# Sequential Mutations in a Nanobody Against the Toxin CcdB

The target was the toxin CcdB, and the binder was a nanobody (VHH).

Target sequence: MARYDVYANPSVRERPHTPFLLDVQNDFIDAIGSRVVIPLRSAADFGPPALRLNPVIEVDGLEYVLDTAALGAIVRSELRQPLANLRIHQPLIAEALDALFGAY

Starting binder sequence: QVQLQESGGGLVQAGGSLRLSCAASGTIFSRRTMGWYRQAPGKEREFVATIDSHGYANYADSVKGRFTISRDNAKNTVYLQMNSLKPEDTAVYYCAVIDFRDDFKEYWGQGTQVTVSS

A model of the two together, with the target as the first chain:
Amino acid sequence: MARYDVYANPSVRERPHTPFLLDVQNDFIDAIGSRVVIPLRSAADFGPPALRLNPVIEVDGLEYVLDTAALGAIVRSELRQPLANLRIHQPLIAEALDALFGAY
Amino acid sequence: QVQLQESGGGLVQAGGSLRLSCAASGTIFSRRTMGWYRQAPGKEREFVATIDSHGYANYADSVKGRFTISRDNAKNTVYLQMNSLKPEDTAVYYCAVIDFRDDFKEYWGQGTQVTVSS
């Protein structure tokens, strides 16, 4: 598991609204039993996205909204194999995190 | 509809190599994440490797450094190169596609047997 890995949401009930979780945890922090994740939301279920905070991100040809303010931790054992990696979108994700926490 | 056909399995001595192929027919999914899974007798099916639409590969820890997944979109084919094979790699190997648009519906091939003798 690595930063920017995309996992299916382990809650099957939530998947129509929240199909994926995006790992945003620093790769050097790999000894703890949890990962910091951000939900990727179905665009139809998400309200008007804030331009910098909620970027639209493509996964396997479909678009999802990064719900950055819903950032949280998940136990490592809840995550299955990664389905994709969004490192190619790193500048967009970094901008969203800066919007959430305040730019340096 | 996606149809998947694995090939390349067989009997090999420990330390040997095999290359599995998975041909997709009926429908082309060049923008889809493809994967390999395996199931040994009496065990649950387990993840082996995935490759996303951009070519980013991920591996189970037990095969990392020994197995390589690749894809050839011109041939609609996914490969699994298996090196340094161990008896614990003995299993039926399945190719899979996960359709995120259809509630994560999984499409599986029929499987190909890999047997590693000591």
């Amino acid at each position: 598991m690595a930063r920017y890995d995309v996992y299916a949401n382990p809650s099957v009930r939530e998947r129509p609204h929240t199909p994926f979780l995006l790992d945003v945890q620093n790769d050097f922090i790999d000894a703890i039993g949890s990962r910091v994740v951000i939900p990727l939301r179905s665009a139809a279920d998400f309200g008007p996205p804030a331009l910098r905070l909620n970027p639209v991100i493509e996964v396997d040809g479909l678009e999802y909204v990064l719900d950055t303010a819903a950032l949280g931790a998940i136990v490592r054992s809840e995550l299955r194999q990664p389905l994709a990696n969004l490192r190619i979108h790193q500048p967009l994700i970094a901008e969203a995190l800066d919007a959430l926490f305040g730019a340096y | 509809q996606v149809q998947l056909q694995e090939s390349g399995g067989g009997l090999v001595q420990a330390g040997g190599s095999l290359r599995l192929s998975c041909a997709a027919s009926g429908t082309i999914f060049s923008r889809r994440t493809m994967g390999w899974y395996r199931q040994a007798p009496g065990k649950e099916r387990e993840f082996v490797a995935t490759i996303d639409s951009h070519g980013y590969a991920n591996y189970a820890d037990s095969v990392k450094g020994r197995f390589t997944i690749s894809r050839d979109n011109a041939k609609n084919t996914v490969y699994l190169q298996m090196n340094s094979l161990k008896p614990e790699d003995t299993a039926v190997y399945y190719c899979a596609v996960i359709d995120f648009r259809d509630d994560f519906k999984e499409y599986w091939g029929q499987g190909t047997q890999v047997t590693v003798s000591s």

Residues are numbered sequentially along each chain. The structures and binding effects reported here are plausible, but all of them are computed predictions, not measurements.

## Trial 1: T33V + S53H

T33V replaced a small polar residue in the binder's first binding loop (CDR1) with a hydrophobic one of similar size. S53H placed a larger, aromatic ring in the second loop (CDR2). Versus the starting design, which was the current lead, T33V + S53H was predicted to bind worse, and the lead was kept.

Neither the lead nor the variant had a reliably modelled position on the target, so no contacts could be compared. The added bulk of His53 may have been unfavorable, but the two mutations were not separated.

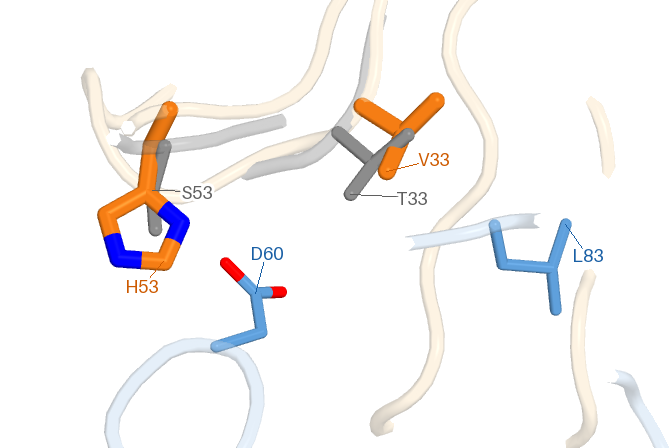
T33V and S53H, with the old side chains in gray, the new ones in orange and the target's Asp60 and Leu83 in blue. Here and below, any dashes link polar atoms that lie close in one sampled model; only those that persist from model to model count as bonds in the text.

## Trial 2: N58K + F100N

N58K exchanged a neutral polar residue in CDR2 for a longer, positively charged one. F100N, in the third loop (CDR3), exchanged a large aromatic side chain for a small polar one. Basically, N58K + F100N pushed predicted binding downward, and the current lead stayed in place.

The modelled placement was again uncertain before and after, so the contacts gave no explanation. Losing the hydrophobic surface of Phe100 is one possible cause, and the new charge at position 58 is another. The pair does not show which mattered.

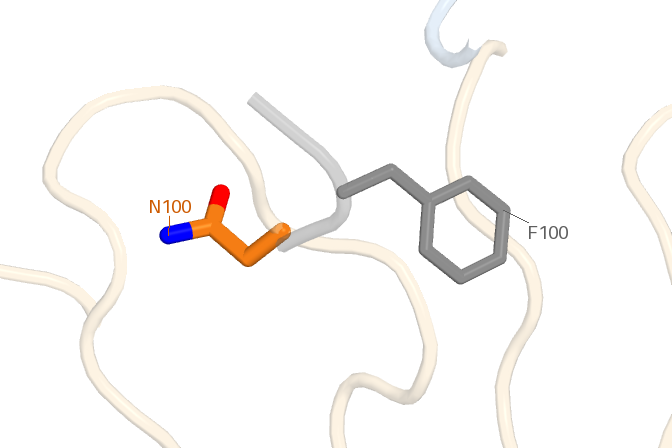
F100N, with the old binder laid onto the new pose; no target residue is close enough to be drawn.

## Trial 3: N58T

N58T was tested alone. It kept a polar side chain at this CDR2 position but made it smaller, replacing the amide with a hydroxyl and a methyl group. What was modeled in this case was N58T, and it appeared to impair predicted binding to the target. The mutation was not carried forward.

With no dependable pose for either version, the role of residue 58 could not be read from contacts. The shorter side chain may simply have had less reach.

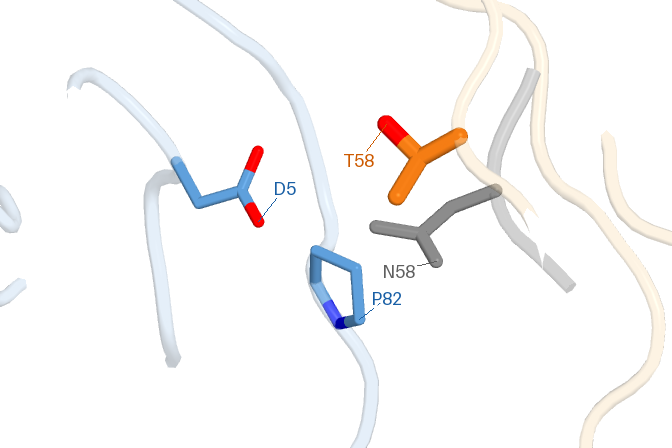
N58T, shown with the target's Asp5 and Pro82.

## Trial 4: T50Q

T50Q lengthened a CDR2 side chain while keeping it polar and uncharged. Binding to the target was what was examined for the T50Q variant, and the predicted result was a loss relative to the current lead, which therefore remained unchanged.

Neither version was placed with confidence, so no contact accounts for the loss. A plausible inference is that a longer polar group at position 50 carried a cost that no new interaction repaid.

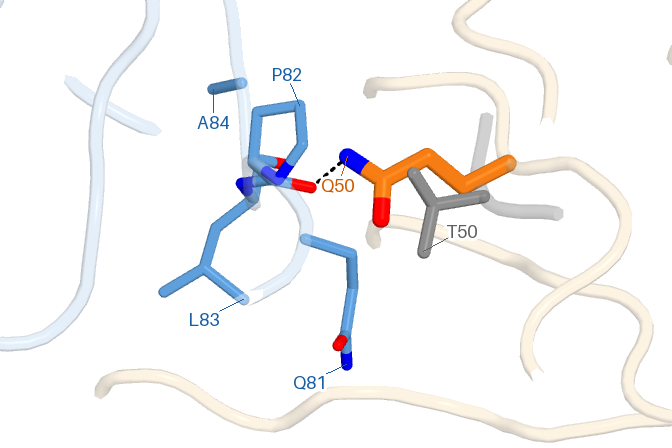
T50Q, shown with the target's Gln81, Pro82, Leu83 and Ala84.

## Trial 5: D52A

D52A cut a negatively charged CDR2 side chain back to a single methyl group. After D52A, the binder was predicted to bind more loosely, and Asp52 was retained.

The models again lacked a trustworthy arrangement at the interface. The mutation removed both the charge and the hydrogen-bonding capacity of the side chain, and either loss could have contributed.

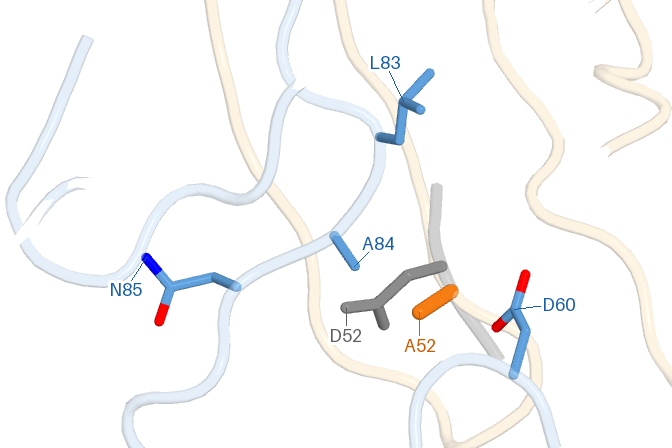
D52A, shown with the target's Asp60, Leu83, Ala84 and Asn85.

## Trial 6: T33I + T50I

T33I in CDR1 and T50I in CDR2 each replaced a threonine with a larger, fully hydrophobic side chain. For binding to the target, T33I + T50I was predicted to be beneficial, and the double mutant became the current lead.

The lead before it had no dependable pose, whereas the new one showed defined contacts at both positions. Ile33 lay against the target's Asp60 and Leu83, and its backbone formed a hydrogen bond with Asp60. Ile50 also sat against Leu83, a hydrophobic strand residue. Extra hydrophobic surface facing Leu83 probably helped, though the contribution of each isoleucine remained unresolved.

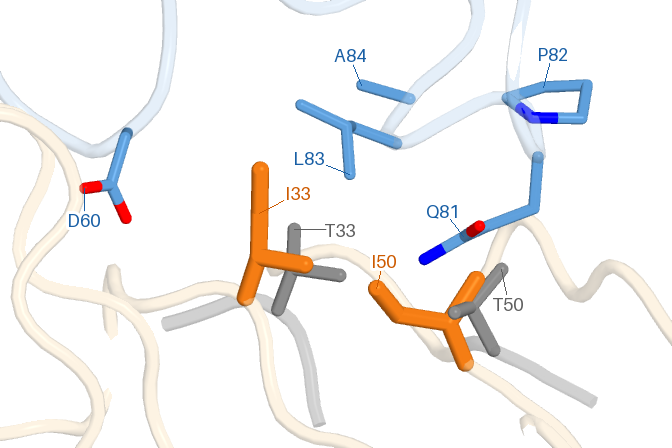
T33I and T50I, shown with the target's Asp60, Gln81, Pro82, Leu83 and Ala84.

## Trial 7: D52L + R101I

D52L replaced the acidic CDR2 residue with a hydrophobic one, and R101I did the same to a basic residue in CDR3. Versus the current lead, D52L + R101I was predicted to bind far worse, and neither mutation was kept.

In the lead, Asp52 touched the target's Ala84 and Arg101 lay along Leu62. The variant had no reliable pose, so both contacts were lost from view. Each mutation removed a charge, and the neighboring target residues being hydrophobic did not make hydrophobic replacements acceptable. The damage cannot be assigned to one position.

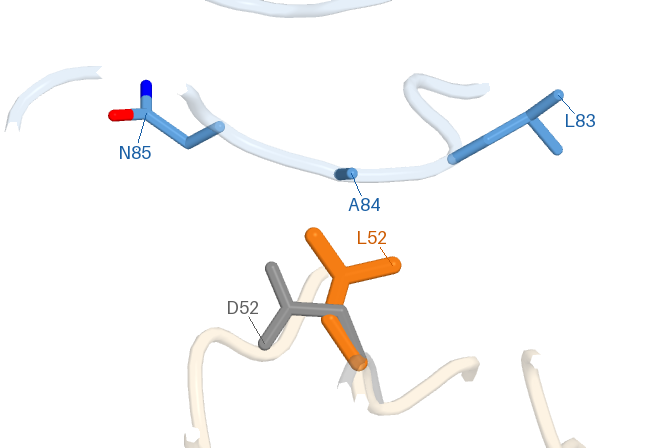
D52L, laid onto the earlier design's pose and shown with the target's Leu83, Ala84 and Asn85.

## Trial 8: I98M

I98M exchanged a branched hydrophobic residue in CDR3 for a longer, more flexible one. Basically, I98M pushed predicted binding upward, and it was carried into the current lead.

The contacts do not explain the gain. Residue 98 made only marginal contact with the target's Asp60 both before and after. Elsewhere, the binder's Phe100 lost its contact with Asp60, and its Phe104 lost one with Pro19.

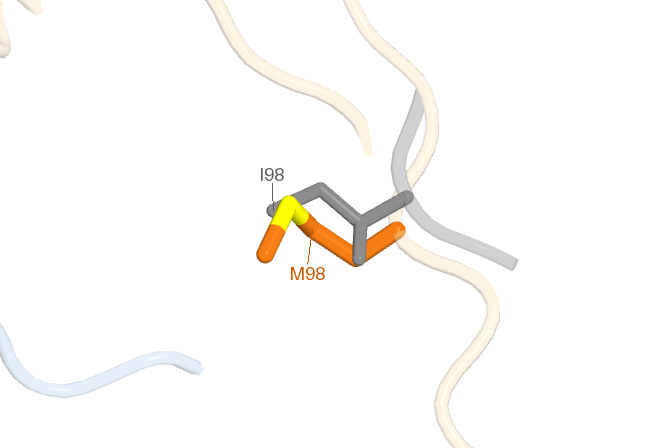
I98M; no target residue is close enough to be drawn.

## Trial 9: I33L + R101G

I33L moved the branch point of a CDR1 side chain without changing its size or hydrophobic character. R101G removed the CDR3 arginine side chain altogether. What was modeled in this case was I33L + R101G, and it appeared to impair predicted binding severely. The current lead was unchanged.

Before the change, Ile33 touched the target's Asp60 and Leu83 and made its backbone hydrogen bond to Asp60, while Arg101 lay against Leu62 and Tyr64. Afterwards no dependable pose remained. R101G was chemically the more drastic change, but the pair does not establish that it caused the loss.

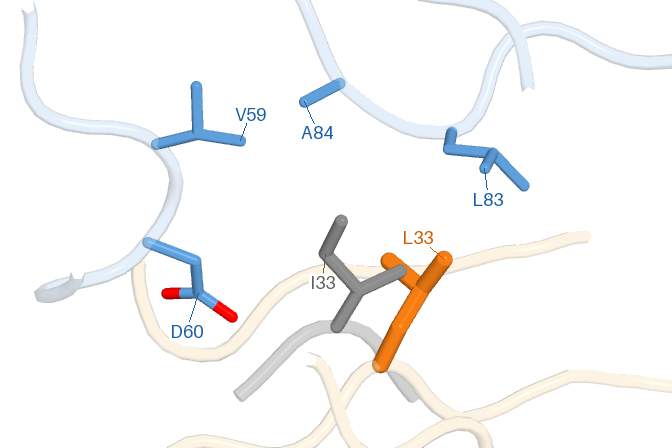
I33L, shown with the target's Val59, Asp60, Leu83 and Ala84.

## Trial 10: N58T + F100L

N58T shortened the polar CDR2 side chain, and F100L replaced an aromatic CDR3 side chain with a smaller aliphatic one. Binding to the target was what was examined for the N58T + F100L variant, and the predicted result was a large loss relative to the current lead, which was retained.

In the lead, Asn58 rested on the target's Pro82, and Phe100 contacted Ala8, Phe20 and Leu83. The variant had no reliable placement. Both mutations reduced side-chain size and could have weakened these contacts, but their effects were not separated.

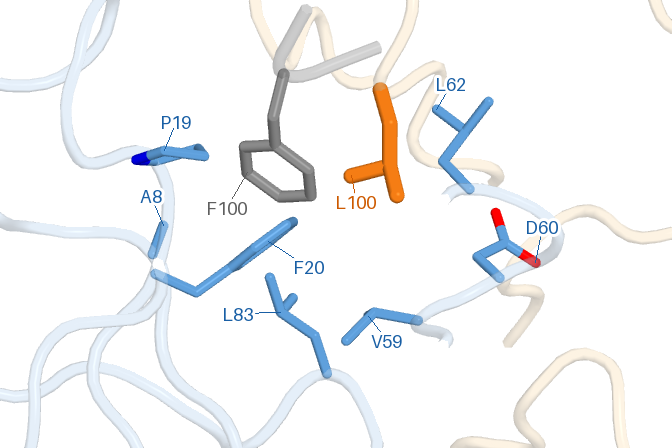
F100L, shown with the target's Ala8, Pro19, Phe20, Val59, Asp60, Leu62 and Leu83.

## Trial 11: I50K

I50K put a long, positively charged side chain in CDR2 where the lead had a hydrophobic one. After I50K, the binder was predicted to bind far more loosely, and Ile50 was kept.

Ile50 had been in contact with the target's Leu83, and the lysine variant gave no trustworthy pose. As this was a single mutation, the loss belongs to position 50. A charged group is a poor match for a hydrophobic neighbor such as Leu83, which probably contributed.

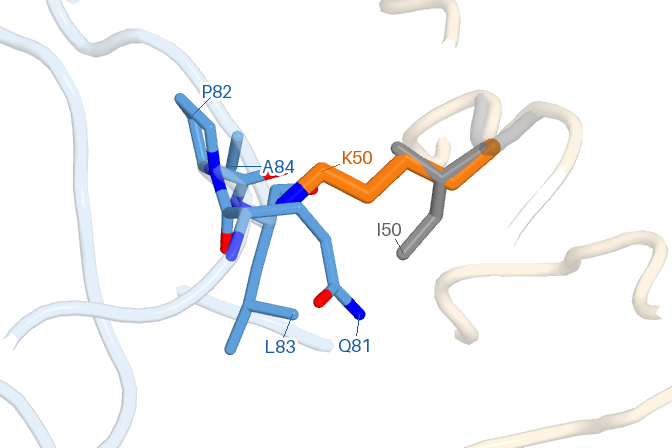
I50K, laid onto the earlier design's pose and shown with the target's Gln81, Pro82, Leu83 and Ala84.

## Trial 12: F100L + R101P

F100L and R101P changed adjacent CDR3 residues, the first from aromatic to aliphatic and the second from a long, charged side chain to a rigid proline. For binding to the target, F100L + R101P was predicted to be strongly detrimental, and neither mutation was adopted.

Phe100 had contacted the target's Ala8, Phe20 and Leu83, and Arg101 had contacted Leu62 and Tyr64. No dependable pose survived the double change. Proline restricts the backbone and removes the arginine's charge, so it may have disturbed the loop, but F100L could also have contributed.

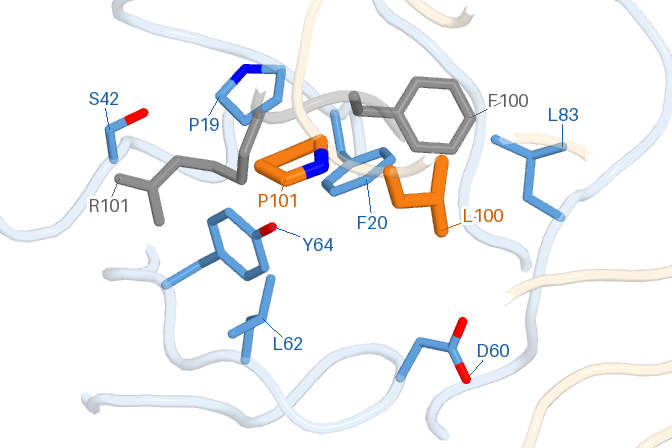
F100L and R101P, shown with the target's Pro19, Phe20, Ser42, Asp60, Leu62, Tyr64 and Leu83.

## Trial 13: R101Y

R101Y tested CDR3 position 101 alone, replacing a flexible, positively charged side chain with a neutral aromatic one. Versus the current lead, R101Y was predicted to bind far worse, and Arg101 was retained.

The arginine had lain against the target's Leu62 and Tyr64, and the tyrosine variant had no reliable pose. Tyrosine is large enough to make contacts of its own, so bulk alone was apparently not sufficient. The loss of charge or of flexibility may have mattered, but the contacts do not distinguish between them.

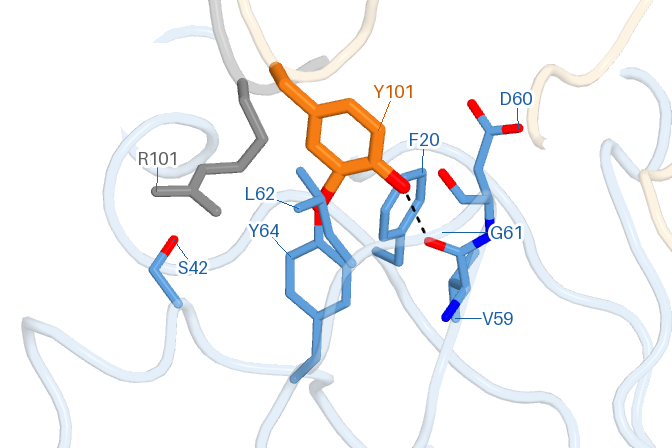
R101Y, shown with the target's Phe20, Ser42, Val59, Asp60, Gly61, Leu62 and Tyr64.

## Trial 14: F100V

F100V replaced the large aromatic CDR3 side chain with a small, branched hydrophobic one. Basically, F100V pushed predicted binding upward, and the variant became the current lead.

Phe100 had touched the target's Ala8, Phe20 and Leu83, whereas Val100 touched Pro19 and Phe20. Contacts also appeared nearby: the binder's Met98 now met Phe20 and Leu83, and its Asp103 formed a salt bridge with Arg15. The smaller valine may have made room for these neighbors, which would outweigh its own reduced contact.

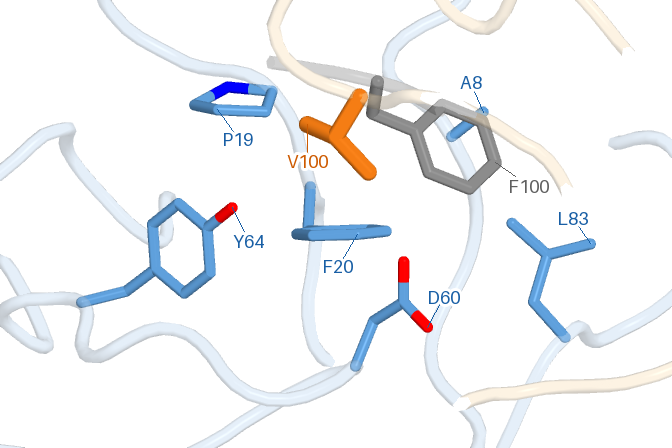
F100V, shown with the target's Ala8, Pro19, Phe20, Asp60, Tyr64 and Leu83.

## Trial 15: R31K + N58F

R31K kept the positive charge in CDR1 on a simpler side chain, and N58F replaced the polar CDR2 residue with a large aromatic one. What was modeled in this case was R31K + N58F, and it appeared to enhance predicted binding to the target. Both mutations entered the current lead.

Lys31 preserved the salt bridge with the target's Glu58 and the backbone-to-backbone hydrogen bond with Gly61, but the arginine side chain's hydrogen bond to the Gly61 backbone was lost. Asn58 had made only slight contact with Gln81 and Pro82, whereas Phe58 lay against Asp5, Pro82, Leu83 and Ala84. In exchange, the binder's Tyr56 lost a hydrogen bond to Asp5 and its contact with Ala84. The broader hydrophobic contact of Phe58 is a likely source of the gain, although the pair was not separated.

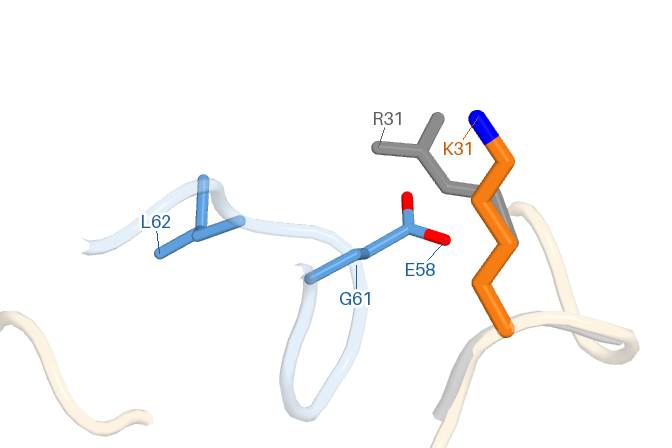
R31K, shown with the target's Glu58, Gly61 and Leu62.

## Trial 16: D52N

D52N changed the CDR2 aspartate to asparagine, which is nearly the same size and still polar but carries no charge. Binding to the target was what was examined for the D52N variant, and the predicted result was a large loss relative to the current lead, so Asp52 was retained.

The aspartate had touched the target's Ala84, and its side chain had formed a hydrogen bond to the backbone of Asn85. No dependable pose remained for the variant. Because size and polarity were largely preserved, the negative charge itself was probably important.

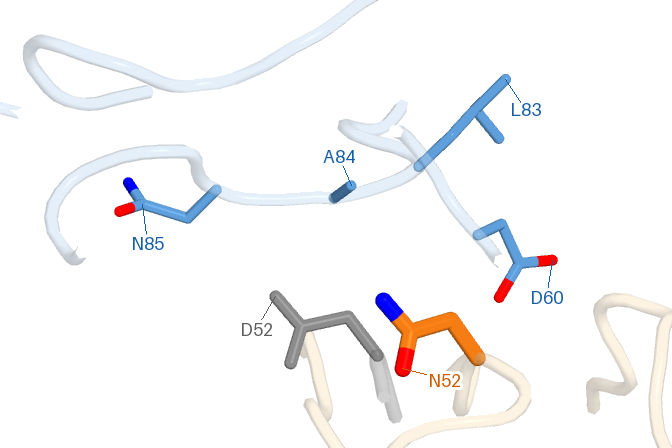
D52N, shown with the target's Asp60, Leu83, Ala84 and Asn85.

## Overall best design

The best design was the lead established by R31K + N58F. It carried six mutations relative to the start: R31K, T33I, T50I, N58F, I98M and F100V. It was predicted to bind far better than the starting design, and its modelled interface was confident.

Final binder sequence: QVQLQESGGGLVQAGGSLRLSCAASGTIFSKRIMGWYRQAPGKEREFVAIIDSHGYAFYADSVKGRFTISRDNAKNTVYLQMNSLKPEDTAVYYCAVMDVRDDFKEYWGQGTQVTVSS

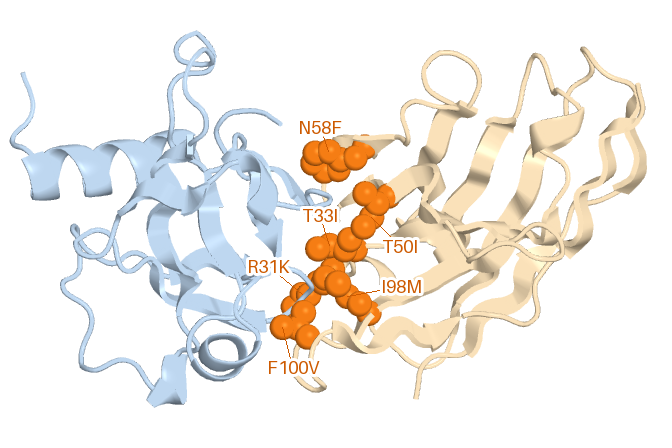
The whole final complex, with the target in pale blue, the binder in pale orange and the side chains that differ from the start as orange spheres.

## What this target wants from a binder

The predictions favor a hydrophobic center framed by charged contacts. The target's Leu83 is the focal point, touched by the binder's Ile33, Ile50, Phe58, Met98 and Phe104. Position 50 has the clearest requirement: isoleucine was part of a favorable pair, while glutamine and lysine, each tested alone, were unfavorable. Isoleucine also suits position 33, but its evidence comes only from paired mutations.

At position 58, a large aromatic side chain is favored, with some doubt because phenylalanine arrived together with R31K. Threonine was unfavorable alone, and lysine was unfavorable in a pair. At position 100, valine was better than phenylalanine in a direct comparison. Leucine and asparagine appeared only in unfavorable pairs, so neither can be excluded on its own. Methionine is favored at position 98, for reasons the contacts leave unclear.

Two charged residues should be left alone. Asp52 did not tolerate alanine or asparagine as single mutations, and leucine failed there in a pair. Arg101 did not tolerate tyrosine alone, and isoleucine, glycine and proline all failed in pairs. Hydrophobic target residues beside these positions are therefore not a reason to remove the charge.

Further charge pairing surrounds the center: Lys31 with the target's Glu58, Arg32 with Asp60, and Asp103 with Arg15. Arg32, Asp103 and Phe104 were never mutated, so their importance is inferred from contacts alone. Overall, the predictions favor hydrophobic side chains facing Leu83, Phe20 and Pro82, with Asp52 and Arg101 preserved, and they advise against polar or charged replacements at position 50.